# Reading a nanobody interface through its mutations

The target is the bacterial molybdopterin synthase catalytic subunit.

Target sequence: MVKVFDISEIIDSFKNDQDSHKMGMIVSHLGVVRGSSRSSGASVTAVEVAYDHAIVRKIISEIEKLDGISKVFVDFNEGLLRTGEDILMVVVGGDIRENVFPALESAVNRIKSEAVRKKEIFGD

Starting nanobody, numbered sequentially along the chain: EVQLVESGGGLVQPGGSLTLSCAASGFSVRIYLMAWYRQAPGKKRELVAGILPDGLTNYADSVKGRFTISRDNAKNSVYLQMNSLRAEDTAVYYCAADNLRQYGDYDNLRYWGQGTLVTVSS

A model of the two together, with the target as the first chain:
């Protein structure tokens, strides 16, 4: 049920994109469930995660419109995720790092703040 | 290279059903926008159904409730289940695809199959 993301497959697909000649950089983010809470430092064994898919699609289309950005791909897992399981993959392709790094960071931050609902499950 | 091969077309009576299949090679259907189009004689080619990588589907109004698009990632294939067929559904049906499209823009798809003929007639 929980997907294991294949980042290499996505990067290959970016290289085969019709706009691949415009891409000087492809960068990826992989979020995984950590064994500790970011907010409290407490031991985390699982998270319950849900995404608003329409908001994710809107964010993708908006990030793809940024100057220097050619393609954005997002995949994620929903439901109960245990420590070490993948949560969110974001891949961004564009011309140069000065455009691509901020776009990746913006995509990840907006998805996490606008589209995700998360409940951490603590302890043994 | 990228190939899309349709199958399952044929002659069927009004009210009948058919399942169209599209076998893909050279890419993963999981991460592509996949679509079915159709073209009747003397008509423009039109979108019938589409499915995004996240599973969101889109249907032409004329087929809603009767047709279902689905994807089998393990077989790298896409299907169109067509129920309650009408004479107006007679057309050549095409499988189409585009790379990594994750929002509902079905214009100018890059890859196309050869088409499979569906004839709905008594």
């Amino acid at each position: 049920m929980v997907k294991v993301f294949d980042i290499s497959e996505i990067i290959d697909s970016f290289k085969n994109d019709q706009d691949s000649h415009k891409m000087g950089m492809i960068v990826s983010h992989l979020g995984v469930v950590r064994g500790s809470s970011r907010s409290s430092g407490a031991s985390v064994t699982a998270v319950e995660v849900a995404y608003d898919h329409a908001i994710v699609r809107k964010i993708i289309s908006e990030i793809e419109k940024l100057d220097g950005i050619s393609k954005v791909f997002v995949d994620f897992n929903e439901g109960l995720l245990r420590t070490g399981e993948d949560i969110l993959m974001v891949v961004v392709g564009g011309d140069i790092r000065e455009n691509v790094f901020p776009a990746l960071e913006s995509a990840v931050n907006r998805i996490k703040s606008e589209a995700v609902r998360k409940k951490e499950i603590f302890g043994d | 290279e990228v190939q899309l091969v349709e199958s399952g077309g044929g002659l069927v009576q009004p009210g009948g059903s058919l399942t169209l299949s599209c076998a893909a090679s050279g890419f993963s259907v999981r991460i592509y926008l996949m679509a079915w189009y159709r073209q009747a004689p003397g008509k423009k080619r039109e979108l019938v159904a589409g499915i995004l990588p996240d599973g969101l589907t889109n249907y032409a109004d004329s087929v809603k409730g009767r047709f279902t698009i689905s994807r089998d990632n393990a077989k790298n294939s896409v299907y169109l289940q067509m129920n309650s067929l009408r004479a107006e559904d007679t057309a050549v049906y095409y499988c189409a695809a585009d790379n990594l499209r994750q929002y509902g823009d079905y214009d100018n798809l890059r890859y196309w199959g050869q088409g499979t003929l569906v004839t709905v007639s008594s």

Every structure and outcome here comes from computation, and none has been measured in the lab.

## Trial 1: Methionine in place of Leu100

The first mutation puts methionine in place of Leu100, in the nanobody's CDR3 loop. The leucine rests against the target's Ser13, Phe14, Lys71 and Phe73, where a helix meets a strand.

Computed binding goes down sharply, so the starting design remains the parent sequence, the one on which the next mutation is made. The variant has no reliable predicted position on the target. Both side chains are hydrophobic, which suggests that leucine's compact, branched shape matters as well as its greasiness.

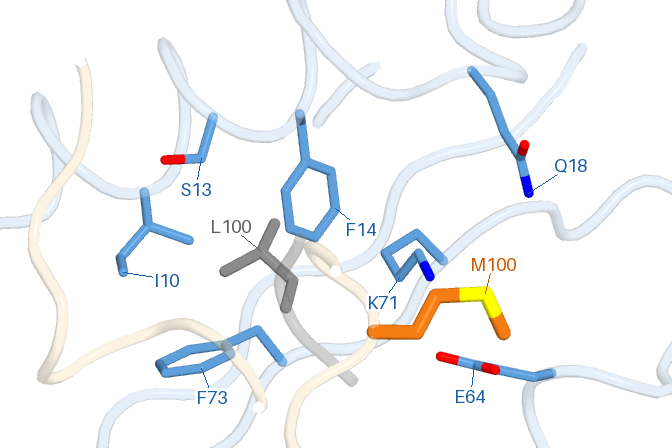
Methionine (orange) in place of Leu100 (gray), laid onto the parent's pose, with target residues including Ser13, Phe14, Lys71 and Phe73 in blue. Each close-up shows one of several predicted models, with close polar atoms joined by dashes; the discussion ignores those that don't recur across predictions.

## Trial 2: Asparagine in place of Arg30

In the binder's CDR1, Arg30 forms salt bridges with the target's Glu9 and Asp75. This trial puts asparagine in its place.

The result is a large drop in computed binding, and the mutation is set aside. No dependable complex emerges. Asparagine is short and neutral, so it probably lacks both the reach and the charge to engage those acidic side chains.

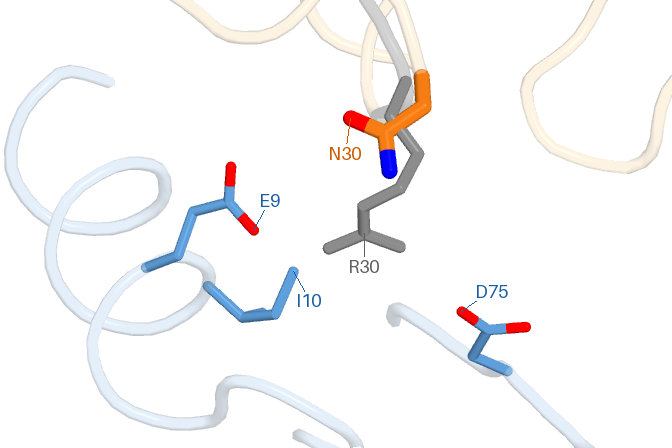
Asparagine in place of Arg30, laid onto the parent's pose beside the target's Glu9, Ile10 and Asp75.

## Trial 3: Glutamate in place of Gly104

Next comes glutamate in place of Gly104, a CDR3 residue with no consistent contact with the target.

Computed binding goes up sharply, and this variant becomes the parent sequence. Glu104 forms a salt bridge with the target's Arg57, and the neighboring binder residue Tyr103 now also lies against the target's Glu64. The likely benefit is an extra negative charge near Arg57, although replacing a flexible glycine may also steady the loop.

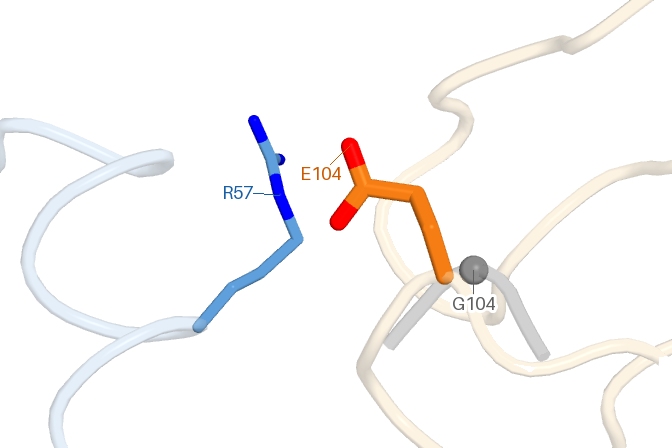
Glutamate in place of Gly104, with the target's Arg57.

## Trial 4: Lysine in place of Arg30 and Asn99

Lysine goes in place of both Arg30 and Asn99 of the binder. In the current parent, Arg30 pairs with the target's Glu9. Asn99 hydrogen bonds to the target's Asp17 and Ser13 backbone, and through its own backbone to the target's Lys71.

Together they send computed binding far down, and neither is kept. The prediction cannot place this variant with any certainty. Lysine preserves the charge at position 30 but loses arginine's forked hydrogen-bonding tip, while at 99 it adds length and charge. Either mutation could be responsible.

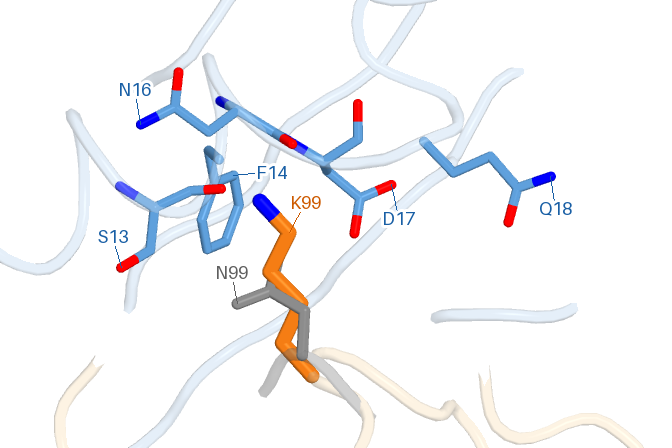
Lysine in place of Asn99, laid onto the parent's pose near the target's Ser13, Asn16 and Asp17.

## Trial 5: Glycine in place of Leu100, tyrosine in place of Gln102

This trial combines glycine in place of Leu100 with tyrosine in place of Gln102. The leucine covers the patch around the target's Phe14 and Phe73. The glutamine lies against the target's Ile60, Phe73 and Val74 and hydrogen bonds to the Val74 backbone.

Computed binding falls steeply, leaving the parent sequence as it was. There is no trustworthy pose to inspect. Glycine removes a hydrophobic side chain and tyrosine swaps a slim amide for a bulky ring, so both are plausible causes.

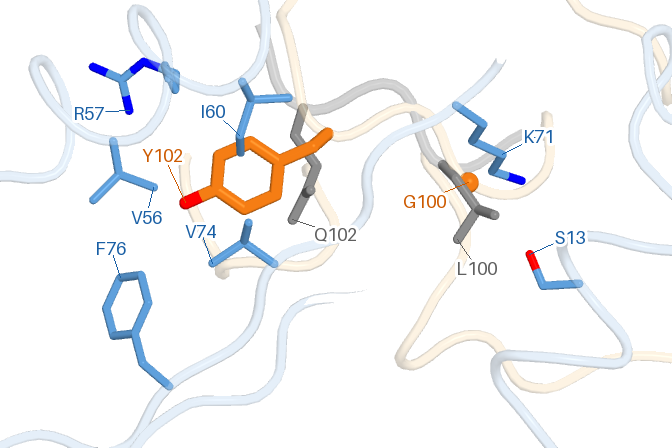
Glycine in place of Leu100 and tyrosine in place of Gln102, with target residues including Ser13, Ile60, Lys71 and Val74.

## Trial 6: Tyrosine in place of Leu100

Here the only mutation is tyrosine in place of Leu100, facing the target's Ser13, Phe14, Lys71 and Phe73.

Computed binding goes down by a wide margin, and leucine stays. The modelled complex is too uncertain to show new contacts. An aromatic ring might seem a natural partner for phenylalanines, but this one is probably too large or too polar at its tip. As with methionine, the site appears selective about shape.

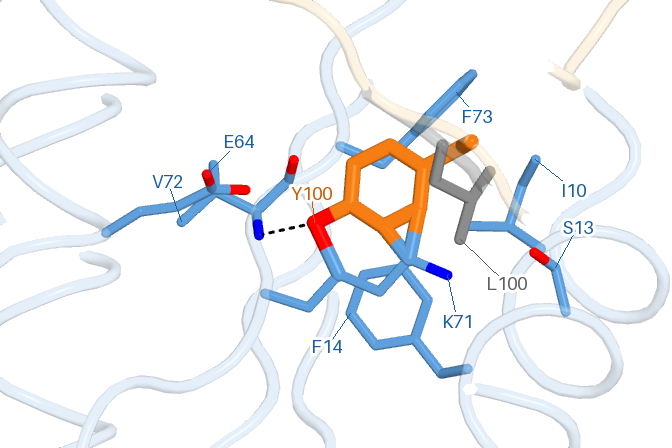
Tyrosine in place of Leu100, among target residues including Ser13, Phe14, Lys71 and Phe73.

## Trial 7: Serine in place of Asp54

Asp54, in the binder's CDR2, makes a salt bridge with the target's Arg57. This trial puts serine in its place.

A steep fall in computed binding follows, so the parent keeps its aspartate. The variant finds no convincing placement. Serine can hydrogen bond but carries no charge, and the binder's Glu104 apparently cannot make up for the missing acid.

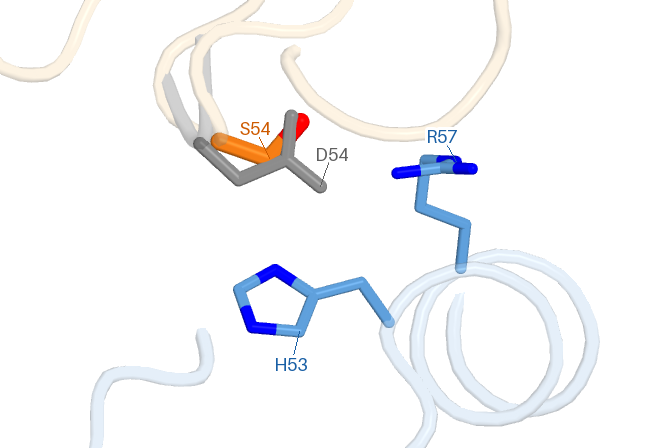
Serine in place of Asp54, laid onto the parent's pose near the target's His53 and Arg57.

## Trial 8: Serine in place of Asn99

Serine now goes in place of Asn99, the CDR3 residue that hydrogen bonds with the target's Ser13, Asp17 and Lys71.

Computed binding is essentially unchanged, and the parent sequence retains asparagine. Ser99 only grazes Asp17, while the binder's Arg110 gains a hydrogen bond to the backbone of the target's Asn16. That bond may offset the loss, or the asparagine's bonds may be worth little because water can satisfy the same groups.

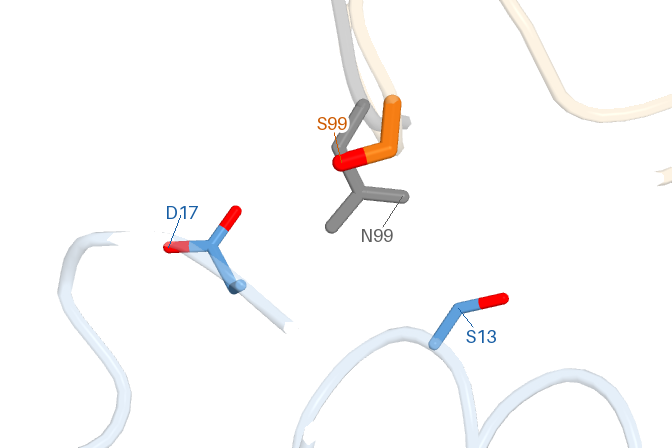
Serine in place of Asn99, with the target's Ser13 and Asp17.

## Trial 9: Asparagine in place of Gln102

Asparagine in place of Gln102 keeps the amide and shortens the side chain by one carbon. The glutamine touches the target's Ile60, Phe73 and Val74, with a hydrogen bond to the Val74 backbone.

This takes computed binding a long way down, and the mutation is dropped. Asn102 still touches Ile60 and Phe73 and keeps the hydrogen bond, losing only the close fit against Val74. A shorter reach may strain the arrangement, but the contacts alone hardly explain so large a loss.

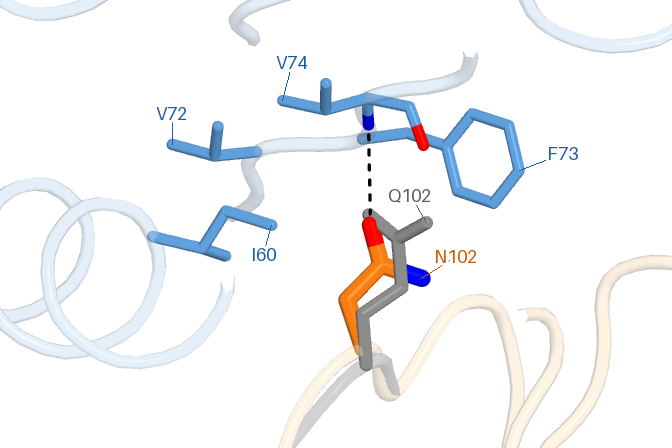
Asparagine in place of Gln102, with the target's Ile60, Val72, Phe73 and Val74.

## Trial 10: Asparagine in place of Arg110

Near the end of CDR3, the binder's Arg110 leans on Gln18 in a target loop. The mutation puts asparagine in its place.

Computed binding goes up, and Asn110 joins Glu104 in the parent sequence. The asparagine stays against Gln18 and adds a hydrogen bond to it. Amides can both donate and accept such bonds, so a compact neutral partner may suit this glutamine better than a long charged one.

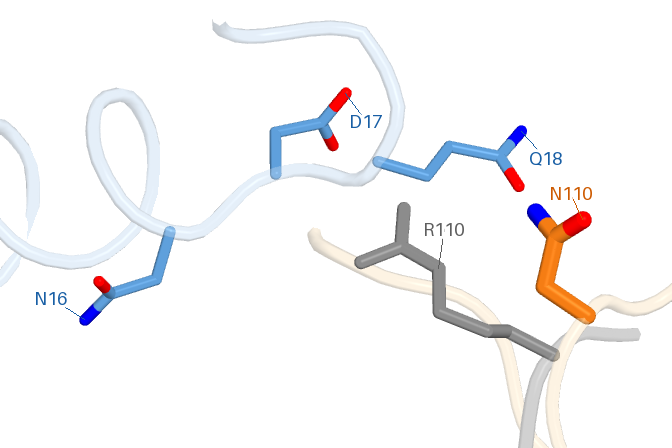
Asparagine in place of Arg110, with the target's Asn16, Asp17 and Gln18.

## Trial 11: Tyrosine in place of Gln102, lysine in place of Tyr103

Two CDR3 neighbors change, with tyrosine in place of Gln102 and lysine in place of Tyr103. In this parent, Gln102 contacts the target's Ile60, Phe73 and Val74 backbone. Tyr103 lies along a target helix at Arg57, Ile60, Ser61 and Glu64, hydrogen bonding to that glutamate.

Computed binding drops heavily, and both mutations are discarded. No reliable pose is predicted. Lysine could in principle pair with Glu64, but it gives up the ring's broad surface and brings positive charge near Arg57. Tyrosine at 102 may also fit poorly, though the two effects cannot be separated.

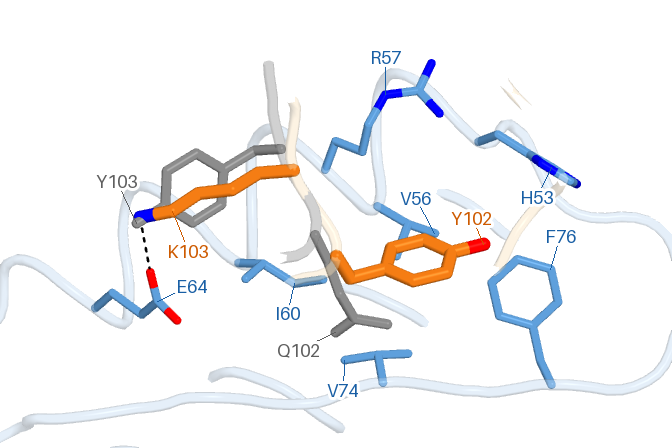
Tyrosine in place of Gln102 and lysine in place of Tyr103, with target residues including Arg57, Ile60, Glu64 and Val74.

## Trial 12: Asparagine in place of Gln102, alongside Asn110

Asparagine in place of Gln102 is tried again, now in the parent carrying Asn110. The glutamine sits against the target's Ile60 and Phe73 and bonds to its Val74 backbone.

Once more computed binding goes down sharply, and glutamine stays. Asn102 keeps all those contacts. The binder's Arg30 even gains a salt bridge to the target's Asp75, and its Asn99 settles against the target's Ser13. The contacts do not explain the loss, but seeing it in two backgrounds suggests that glutamine's length matters.

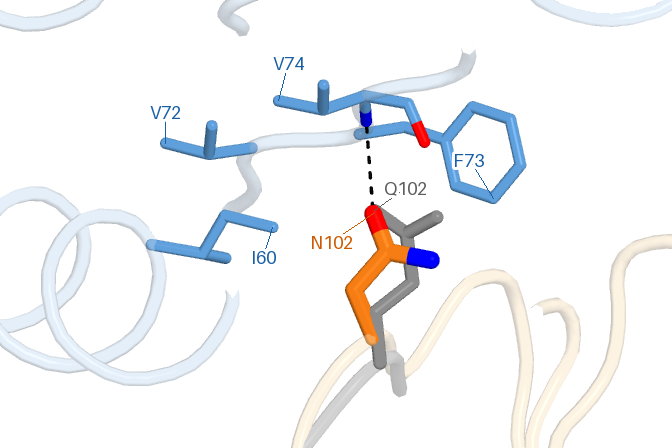
Asparagine in place of Gln102, beside the target's Ile60, Phe73 and Val74.

## Trial 13: Aspartate in place of Arg30

Aspartate in place of Arg30 reverses the charge of the binder residue that pairs with the target's Glu9.

Computed binding ends up far lower, and the parent sequence is unchanged. The variant's position on the target is unresolved, but an acid facing Glu9 would be expected to turn attraction into repulsion. Along with the asparagine result, this points to a need for a long, positive side chain.

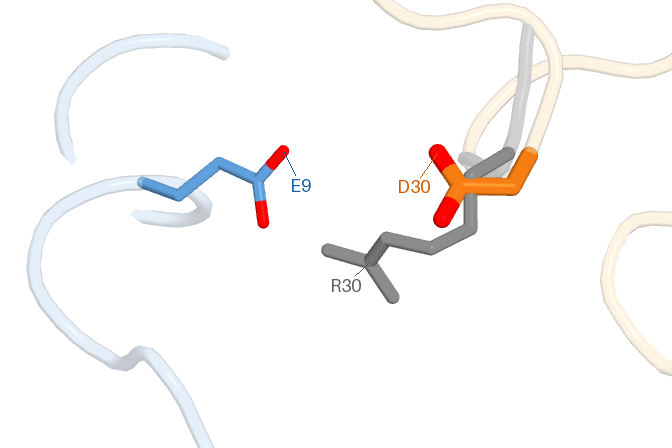
Aspartate in place of Arg30, laid onto the parent's pose beside the target's Glu9.

## Trial 14: Phenylalanine in place of Tyr32, histidine in place of Asn110

This trial puts phenylalanine in place of Tyr32 in CDR1 and histidine in place of Asn110 in CDR3. The tyrosine has no lasting target contact, while the asparagine touches and hydrogen bonds to the target's Gln18.

With the pair, computed binding goes up, and both enter the parent sequence. Phe32 just brushes the target's Ser13, His110 rests on Gln18 without the hydrogen bond, and the binder's Asn99 gains a hydrogen bond to the Ser13 side chain. Histidine's ring may offer Gln18 a better surface, or losing the tyrosine hydroxyl may help residues settle around Ser13. Neither mutation can be credited alone.

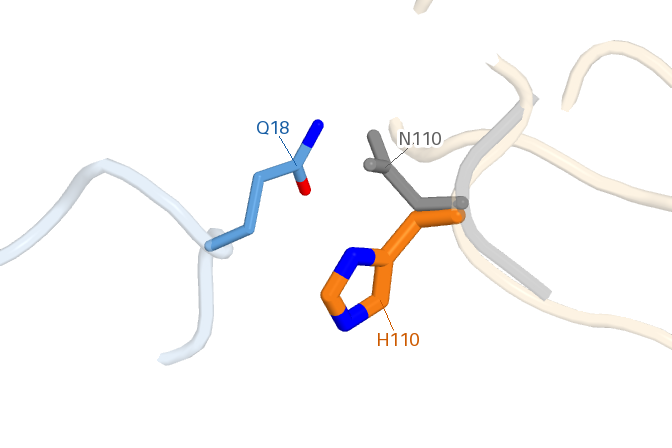
Histidine in place of Asn110, with the target's Gln18.

## Trial 15: Isoleucine in place of His110

Isoleucine goes in place of His110, the binder residue resting on the target's Gln18.

Computed binding goes down, so histidine is retained. Ile110 also lies against Gln18, and the contacts do not distinguish the two. A purely hydrocarbon side chain is plausibly a poorer match for glutamine's amide than a flat, polar ring.

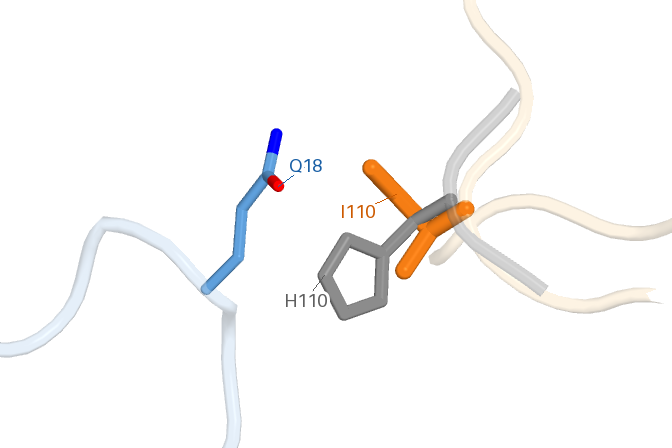
Isoleucine in place of His110, with the target's Gln18.

## What the predictions favor

The best design of the series comes from trial 14, with computed binding far above the start. It carries phenylalanine in place of Tyr32, glutamate in place of Gly104 and histidine in place of Arg110.

Final sequence: EVQLVESGGGLVQPGGSLTLSCAASGFSVRIFLMAWYRQAPGKKRELVAGILPDGLTNYADSVKGRFTISRDNAKNSVYLQMNSLRAEDTAVYYCAADNLRQYEDYDNLHYWGQGTLVTVSS

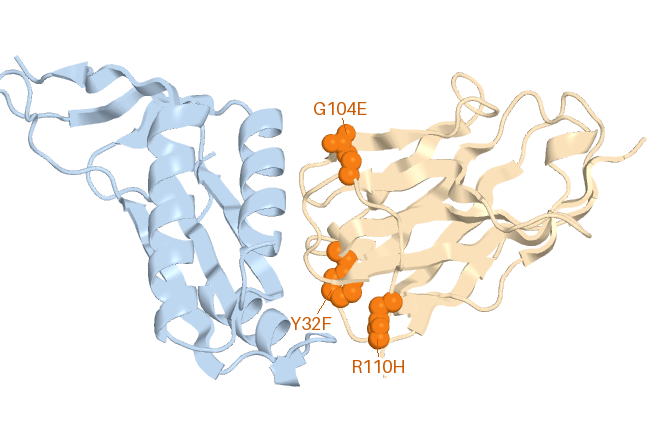
The whole final complex, with the target in pale blue, the binder in pale orange and the side chains that differ from the start as orange spheres.

At the center of the interface, the predictions favor closely fitted CDR3 side chains: leucine at 100 against the target's Phe14 and Phe73, and glutamine at 102 reaching the target's Val74 backbone. The binder's Tyr103 covers the target helix around Ile60 and Glu64, though it is never changed alone. The binder's Ile31 and Leu56 add packing that these trials leave untested.

Around that center, they favor complementary charges, with the binder's Arg30 facing the target's Glu9 and its Asp54 facing the target's Arg57. Glutamate at 104 brings a large predicted gain, although its salt bridge to Arg57 is not among the final model's steady contacts. Other binder positions are more forgiving: 99 accepts asparagine or serine, and 110 appears to prefer a moderately sized polar residue beside the target's Gln18.

The predictions argue against reshaping Leu100, shortening Gln102, removing the charge of Arg30 or Asp54, or putting isoleucine at 110. Even swaps that look conservative, such as methionine for leucine or asparagine for glutamine, carry a large computed cost at the center of this site.